Researcher: The target is a HicA family toxin of a type II toxin-antitoxin system, from Thermoproteota: MPVGRRYTAYRRVVEELGLRQLDVYRYKDHDELRLLTPSGEVKLVKLPRRRDEMTVEEFREFLRRELGL

The starting binder is a nanobody: QVQLVESGGGLVQAGGSLRLSCAASGFTNDNYVVAWFRRAPGKEREFVAAIALKGGILFYTDSVKGRFTISRDHAKNTVSLQMNSLRPEDTAVYYCAALDLSSGSSNTYRYWGQGTRVTVSA

Structure prediction before any mutation:
């Protein structure tokens, strides 16, 4: 099973917030996302855990708080 | 050293088309985002469209979706903005900018062209 299908809901959240996912960096205990914002900026966002250890709603709220959305 | 030079601006009637080009030199790899920004008289610079060279990821501001197309041509050192169905509100100086994804924590567009003027008459 391609790994990307596991994370489709998370990518959808990113796009719903008006962002575009450029890269994902997977570490032992967390993920980092490189995101393109509506102002054209690129942000590197460190998640507190891996995406599969967060509900989609936790993920959405974290991104909203971290990016001031 | 990265250098960007825009071309293709001009005067066009509403409903018309223009193709802008950004000649880029000094890229040593594909770890760049190349973007078009524009500044209308009396307004702040605003994002128009971007292409992440690695992976070809595209992003457009809502007001240009379906009308503008950003692309990288075969030269790999040229990024173009095809602007169709132009409107008077598209009148602005258009800037090509580049952001080095391999550089520091700021992720800021450090390289800018001098701009090319687009005027769309009613």
């Amino acid at each position: 099973m391609p790994v990307g299908r596991r994370y489709t809901a998370y990518r959808r959240v990113v796009e719903e917030l008006g962002l575009r996912q450029l890269d994902v960096y997977r570490y032992k205990d967390h993920d980092e996302l490189r995101l393109l914002t509506p102002s054209g900026e690129v942000k590197l966002v460190k998640l507190p855990r891996r995406r599969d250890e967060m509900t989609v709603e936790e993920f959405r709220e974290f991104l909203r708080r971290e990016l001031g959305l | 050293q990265v250098q960007l030079v825009e071309s293709g601006g001009g005067l066009v009637q509403a409903g018309g088309s223009l193709r802008l080009s950004c000649a880029a030199s000094g890229f040593t790899n594909d770890n760049y985002v190349v973007a078009w920004f524009r500044r209308a008289p009396g307004k702040e610079r605003e994002f128009v469209a971007a292409i992440a060279l690695k992976g070809g990821i595209l992003f457009y501001t809502d007001s240009v979706k379906g009308r503008f197309t950003i692309s990288r041509d075969h030269a790999k050192n040229t990024v173009s903005l095809q602007m169709n169905s132009l409107r008077p509100e598209d009148t602005a100086v258009y800037y090509c900018a580049a952001l080095d994804l391999s550089s520091g924590s700021s992720n800021t567009y450090r390289y800018w062209g001098q701009g090319t003027r687009v005027t769309v008459s009613a």

How does it sit?

Modeller: All structures here are computed, and the effects on binding are estimates that no experiment has checked. Numbering is sequential along each chain, not by an antibody scheme.

The nanobody covers several target strands and an adjoining loop. In CDR2, Ile57 and Phe59 flank target Arg20. In CDR3, Leu99 and Leu101 meet target Val42, and Tyr109 reaches target Gly40. Framework Phe47 rests on target Ser39 and Gly40.

Researcher: What happens with the binder mutations V33D and F59H?

Modeller: Val33, in CDR1, grazes target Leu22 and Val42, while Phe59 lies against target Arg20, Leu36, Thr37 and Pro38. The predicted effect is strongly negative. No reliable pose emerges. Polar groups probably suit these greasy surroundings poorly, but either mutation could be responsible.

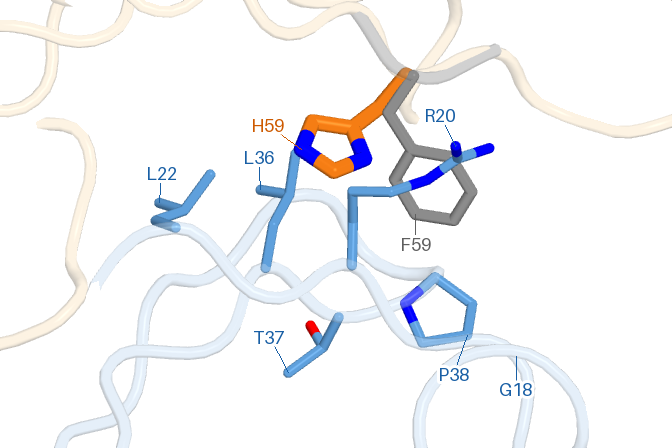
F59H overlaid on the earlier pose near target Arg20 and Leu36, with the old side chain gray, the new orange and target residues blue. These views use one predicted model apiece and draw its polar contacts as dashes; the description keeps to bonds found in a majority of the models.

Researcher: With the start still the incumbent, our best so far, what about I57A?

Modeller: Ile57 rests against target Arg20 and Leu22. Shortening it has a strongly negative predicted effect. The binder's placement becomes uncertain, suggesting that this hydrophobic bulk helps anchor it.

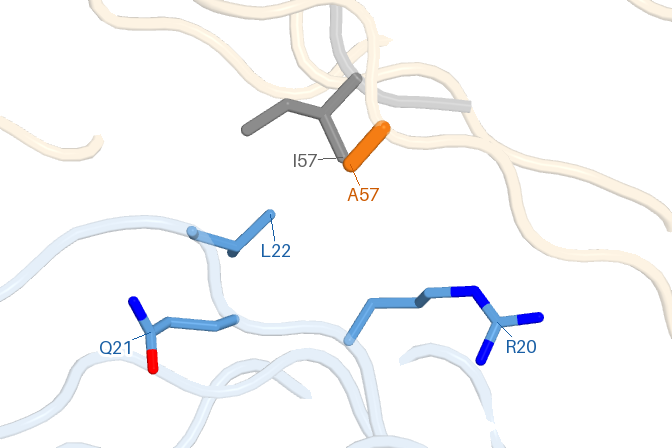
I57A beside target Arg20, Gln21 and Leu22.

Researcher: And S106Y with N107Y?

Modeller: Both original CDR3 residues only brush target Val42. The predicted effect is about neutral, so the incumbent stays. Tyr107 hydrogen-bonds to target Arg34 and lies against it and Val42, whereas Tyr106 finds no lasting partner. These contacts don't explain the lack of gain.

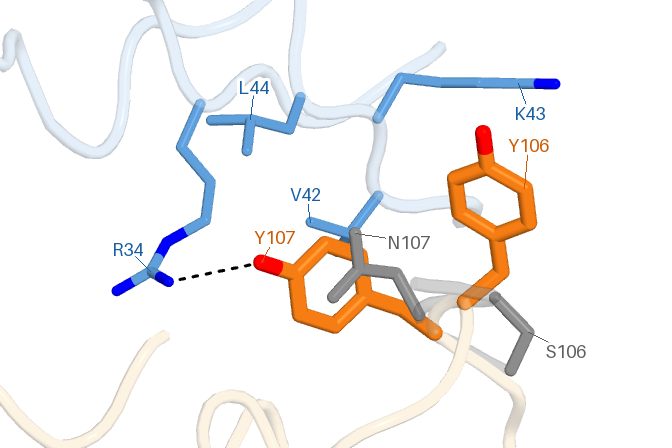
S106Y and N107Y with target Arg34, Val42, Lys43 and Leu44.

Researcher: How about N107W with Y109H?

Modeller: Asn107 skims target Val42, while Tyr109 covers target Gly40 and hydrogen-bonds to its backbone. Here the predicted effect is sharply negative, with no dependable pose. Histidine may be too short for that bond, or tryptophan too bulky for its site.

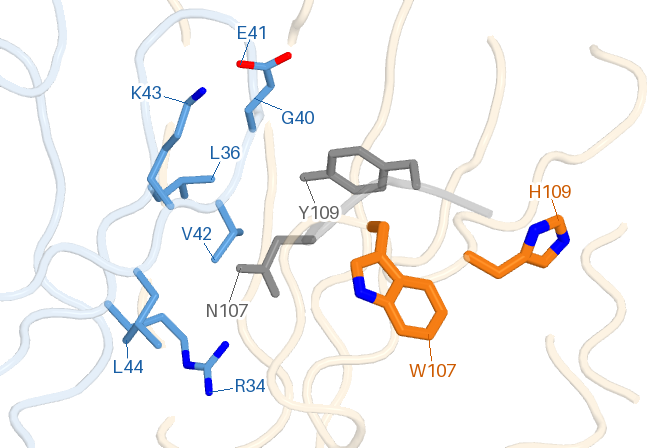
N107W and Y109H on the earlier pose, near target Arg34, Gly40 and Val42.

Researcher: What does N107Y do alone?

Modeller: It again replaces a glancing contact with target Val42. The predicted effect is positive, making this the incumbent. Tyr107 presses against target Arg34 and Val42 and hydrogen-bonds to the arginine. A ring with a hydroxyl plausibly suits this partly greasy, partly charged patch. By comparison, S106Y appears to have cancelled the benefit earlier.

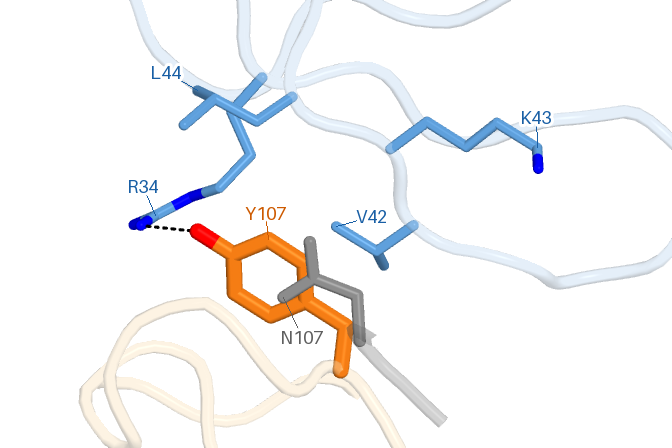
N107Y beside target Arg34 and Val42.

Researcher: What comes of N31D with L58I?

Modeller: Asn31, in CDR1, has no stable target contact, and the backbone of Leu58, in CDR2, hydrogen-bonds to target Arg20. The predicted effect is roughly neutral, and neither is kept. Asp31 remains unengaged, and Ile58 only grazes that arginine, so the bond may be dispensable.

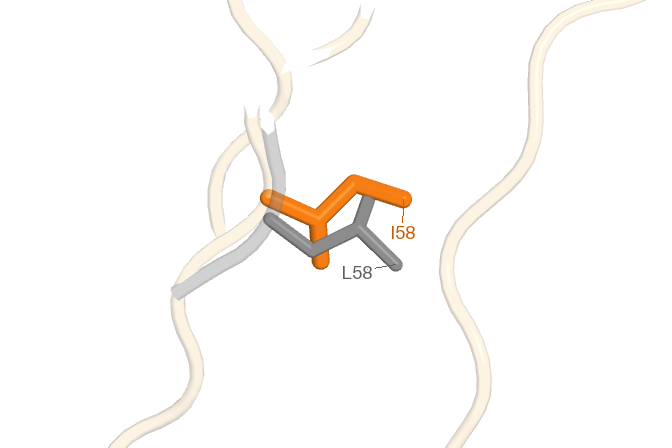
L58I, with no target residue close enough to draw.

Researcher: And L99V with S105T?

Modeller: Leu99 leans on target Val42, while Ser105, also in CDR3, has no consistent partner. Together they have a positive predicted effect, and both join the incumbent. Val99 scarcely reaches that valine and Thr105 stays unengaged, but binder Tyr107 gains contact with target Lys43. The loop may settle differently, though neither mutation can be credited alone.

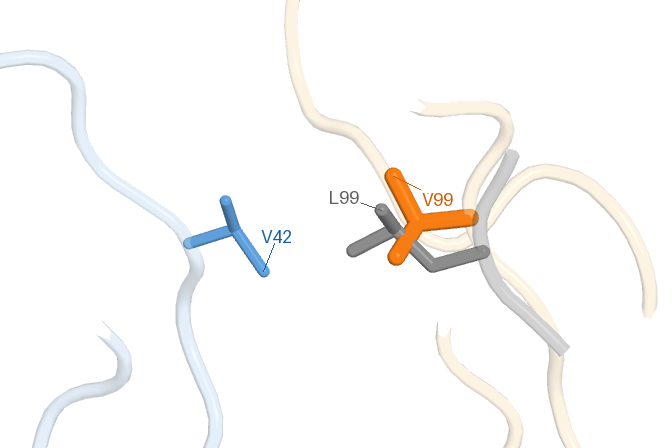
L99V beside target Val42.

Researcher: What about Y107I with Y109S?

Modeller: Tyr107 touches target Arg34, Val42 and Lys43, Tyr109 touches target Gly40, and each makes a hydrogen bond. This step's predicted effect is strongly negative. The pose changes, and neither replacement holds a target contact, probably because both lack tyrosine's reach.

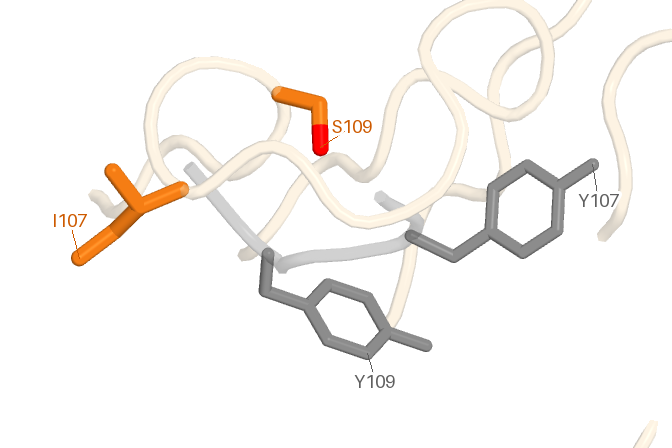
Y107I and Y109S, with the old binder overlaid on the new pose and no target residue near enough to draw.

Researcher: How does L101E fare?

Modeller: Leu101 lies against target Arg34 and Val42, its backbone hydrogen-bonded to the arginine. The predicted effect is heavily negative, leaving no trustworthy pose. A nearby arginine might seem to invite glutamate, but covering nonpolar surface apparently matters more.

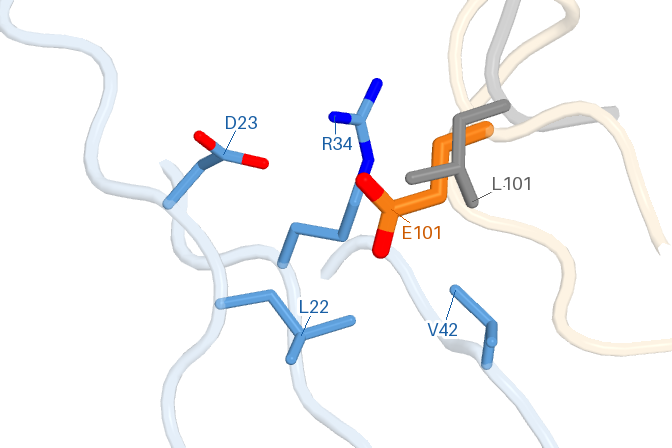
L101E on the earlier pose, near target Leu22, Asp23, Arg34 and Val42.

Researcher: And F59H with Y107F?

Modeller: Phe59 now touches target Leu19 as well as its original partners, and Tyr107 holds its hydrogen bond to target Arg34. The pair has a strongly negative predicted effect, and placement is unresolved. Added polarity at 59, the missing hydroxyl at 107, or both could explain it.

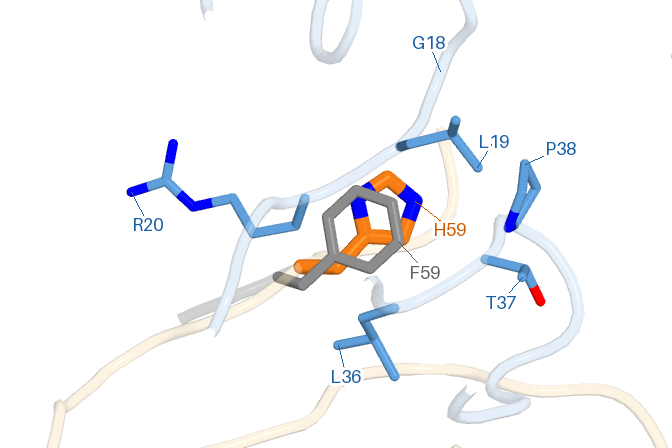
F59H on the earlier pose, near target Leu19, Arg20 and Leu36.

Researcher: What about F59A alone?

Modeller: The ring spans target Leu19, Arg20, Leu36, Thr37 and Pro38. Removing it gives a large negative predicted effect. No convincing pose remains, presumably because alanine leaves this patch unfilled.

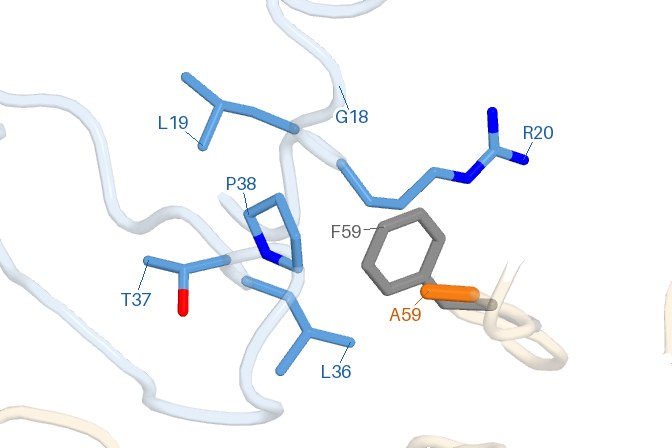
F59A on the earlier pose, near target Arg20, Leu36 and Pro38.

Researcher: What follows from L58Y with L101Y?

Modeller: The leucines' backbones bond to target Arg20 and Arg34 respectively, and Leu101 also covers target Val42. The predicted effect is essentially neutral, so the incumbent stands. Tyr58 merely brushes Arg20, while Tyr101 keeps the old contacts and adds target Leu22. Binder Val33, Phe47 and Thr105 gain contacts with target Leu22, Pro38 and Leu44 respectively. Position 101 seems to tolerate a ring, but more contact need not mean a better design.

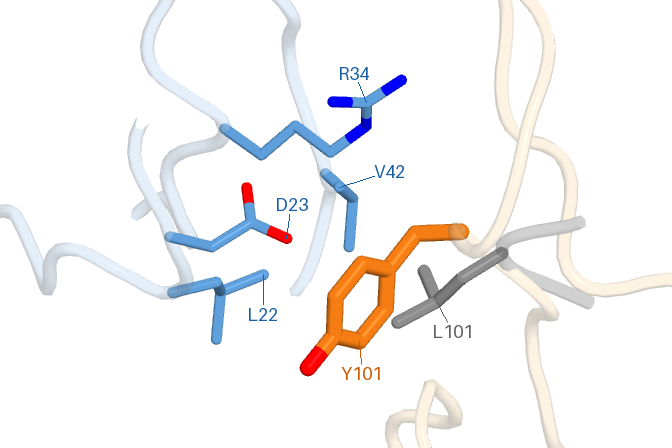
L101Y beside target Leu22, Arg34 and Val42.

Researcher: And F59W with Y107Q?

Modeller: Phe59 occupies the patch around target Arg20 and Leu36, and Tyr107 covers target Arg34, Val42 and Lys43. The predicted effect is strongly negative. Trp59 and Gln107 hydrogen-bond to the backbones of target Thr37 and Leu44 respectively, but position 107 loses Arg34 and binder Leu101 loses Val42. Those losses may outweigh the new bonds, though the blame can't be divided.

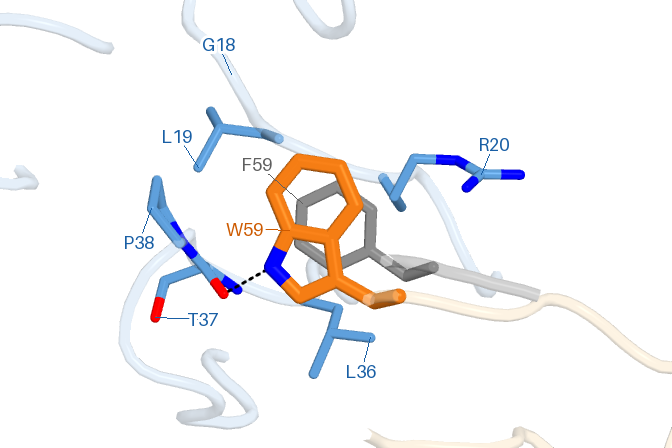
F59W beside target Gly18, Arg20, Leu36 and Thr37.

Researcher: What does F59T do?

Modeller: It replaces the ring lying across target Leu19, Arg20 and Leu36 through Pro38. A strongly negative effect is predicted, without a settled pose. Threonine is probably too small and polar here.

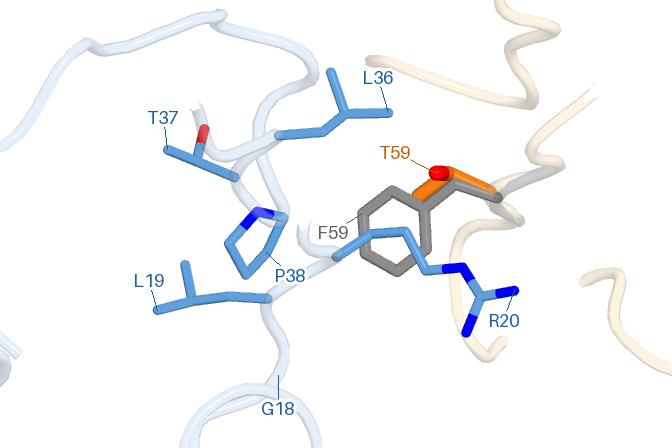
F59T on the earlier pose, near target Arg20 and Leu36.

Researcher: How about N31D with F59L?

Modeller: Asn31 has no regular partner, and Phe59 covers that same patch. The predicted effect is positive, and both mutations enter the incumbent. Asp31 stays unengaged, while Leu59 touches just target Arg20 and Leu36. Leucine may fit more comfortably while supplying enough hydrophobic bulk, or the added negative charge may complement this arginine-rich target. The step doesn't separate them.

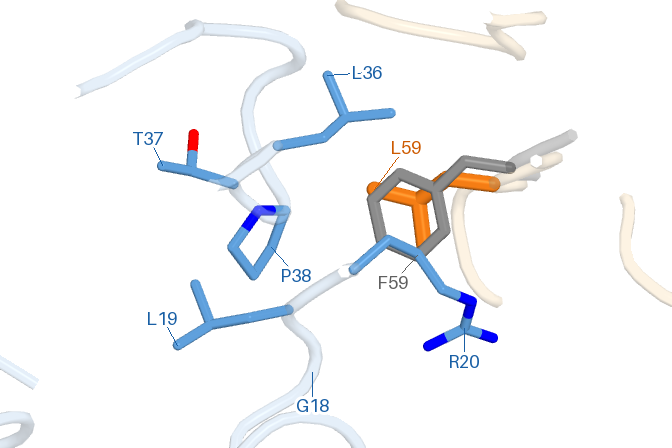
F59L beside target Arg20 and Leu36.

Researcher: And L59D?

Modeller: Leu59 nestles against target Arg20 and Leu36. Swapping it has a strongly negative predicted effect, and no credible pose is found. Burying a short, charged side chain likely costs more than the arginine can repay.

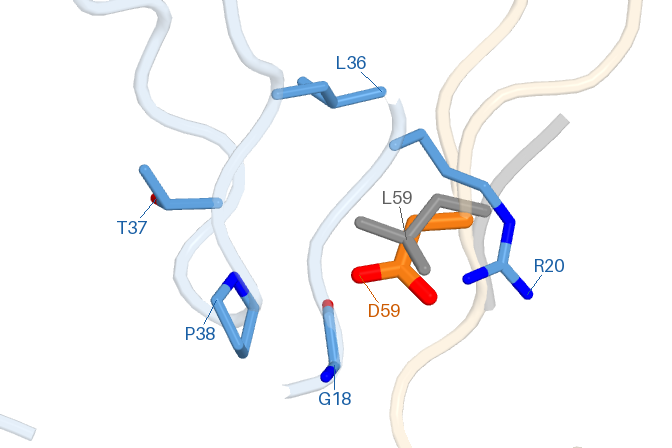
L59D on the earlier pose, near target Arg20 and Leu36.

Researcher: Which design comes out best overall?

Modeller: The one carrying N31D, F59L, L99V, S105T and N107Y: QVQLVESGGGLVQAGGSLRLSCAASGFTNDDYVVAWFRRAPGKEREFVAAIALKGGILLYTDSVKGRFTISRDHAKNTVSLQMNSLRPEDTAVYYCAAVDLSSGTSYTYRYWGQGTRVTVSA

Against the start, the predicted effect is strongly positive, and the interface is modelled with confidence. Binder Val33 now rests on target Val42, and binder Thr105 on target Leu44.

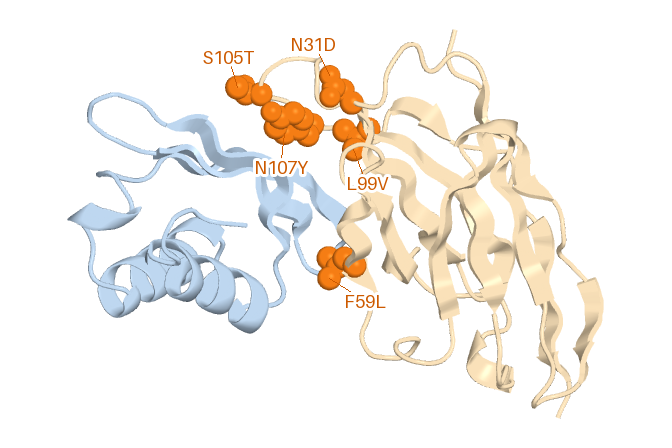
The final complex, with the target pale blue, the binder pale orange and mutated side chains as orange spheres.

Researcher: So what does this target want from a binder?

Modeller: The predictions favor hydrophobic cover around two target arginines. At Arg20, Leu22 and Leu36, they favor binder Ile57 and leucine or phenylalanine at 59. At Arg34 and Val42, they favor binder Leu101, with tyrosine tolerated, and Tyr107, the only gain traced to a single mutation. Binder Phe47 and Tyr109 cover the target loop at Gly40, though neither is varied alone. Binder Asp31, Val99 and Thr105 are supported only as members of pairs.

The predictions argue against shrinking 57 or 59, replacing both tyrosines at 107 and 109, and putting acidic side chains at 59 or 101 merely because an arginine is close.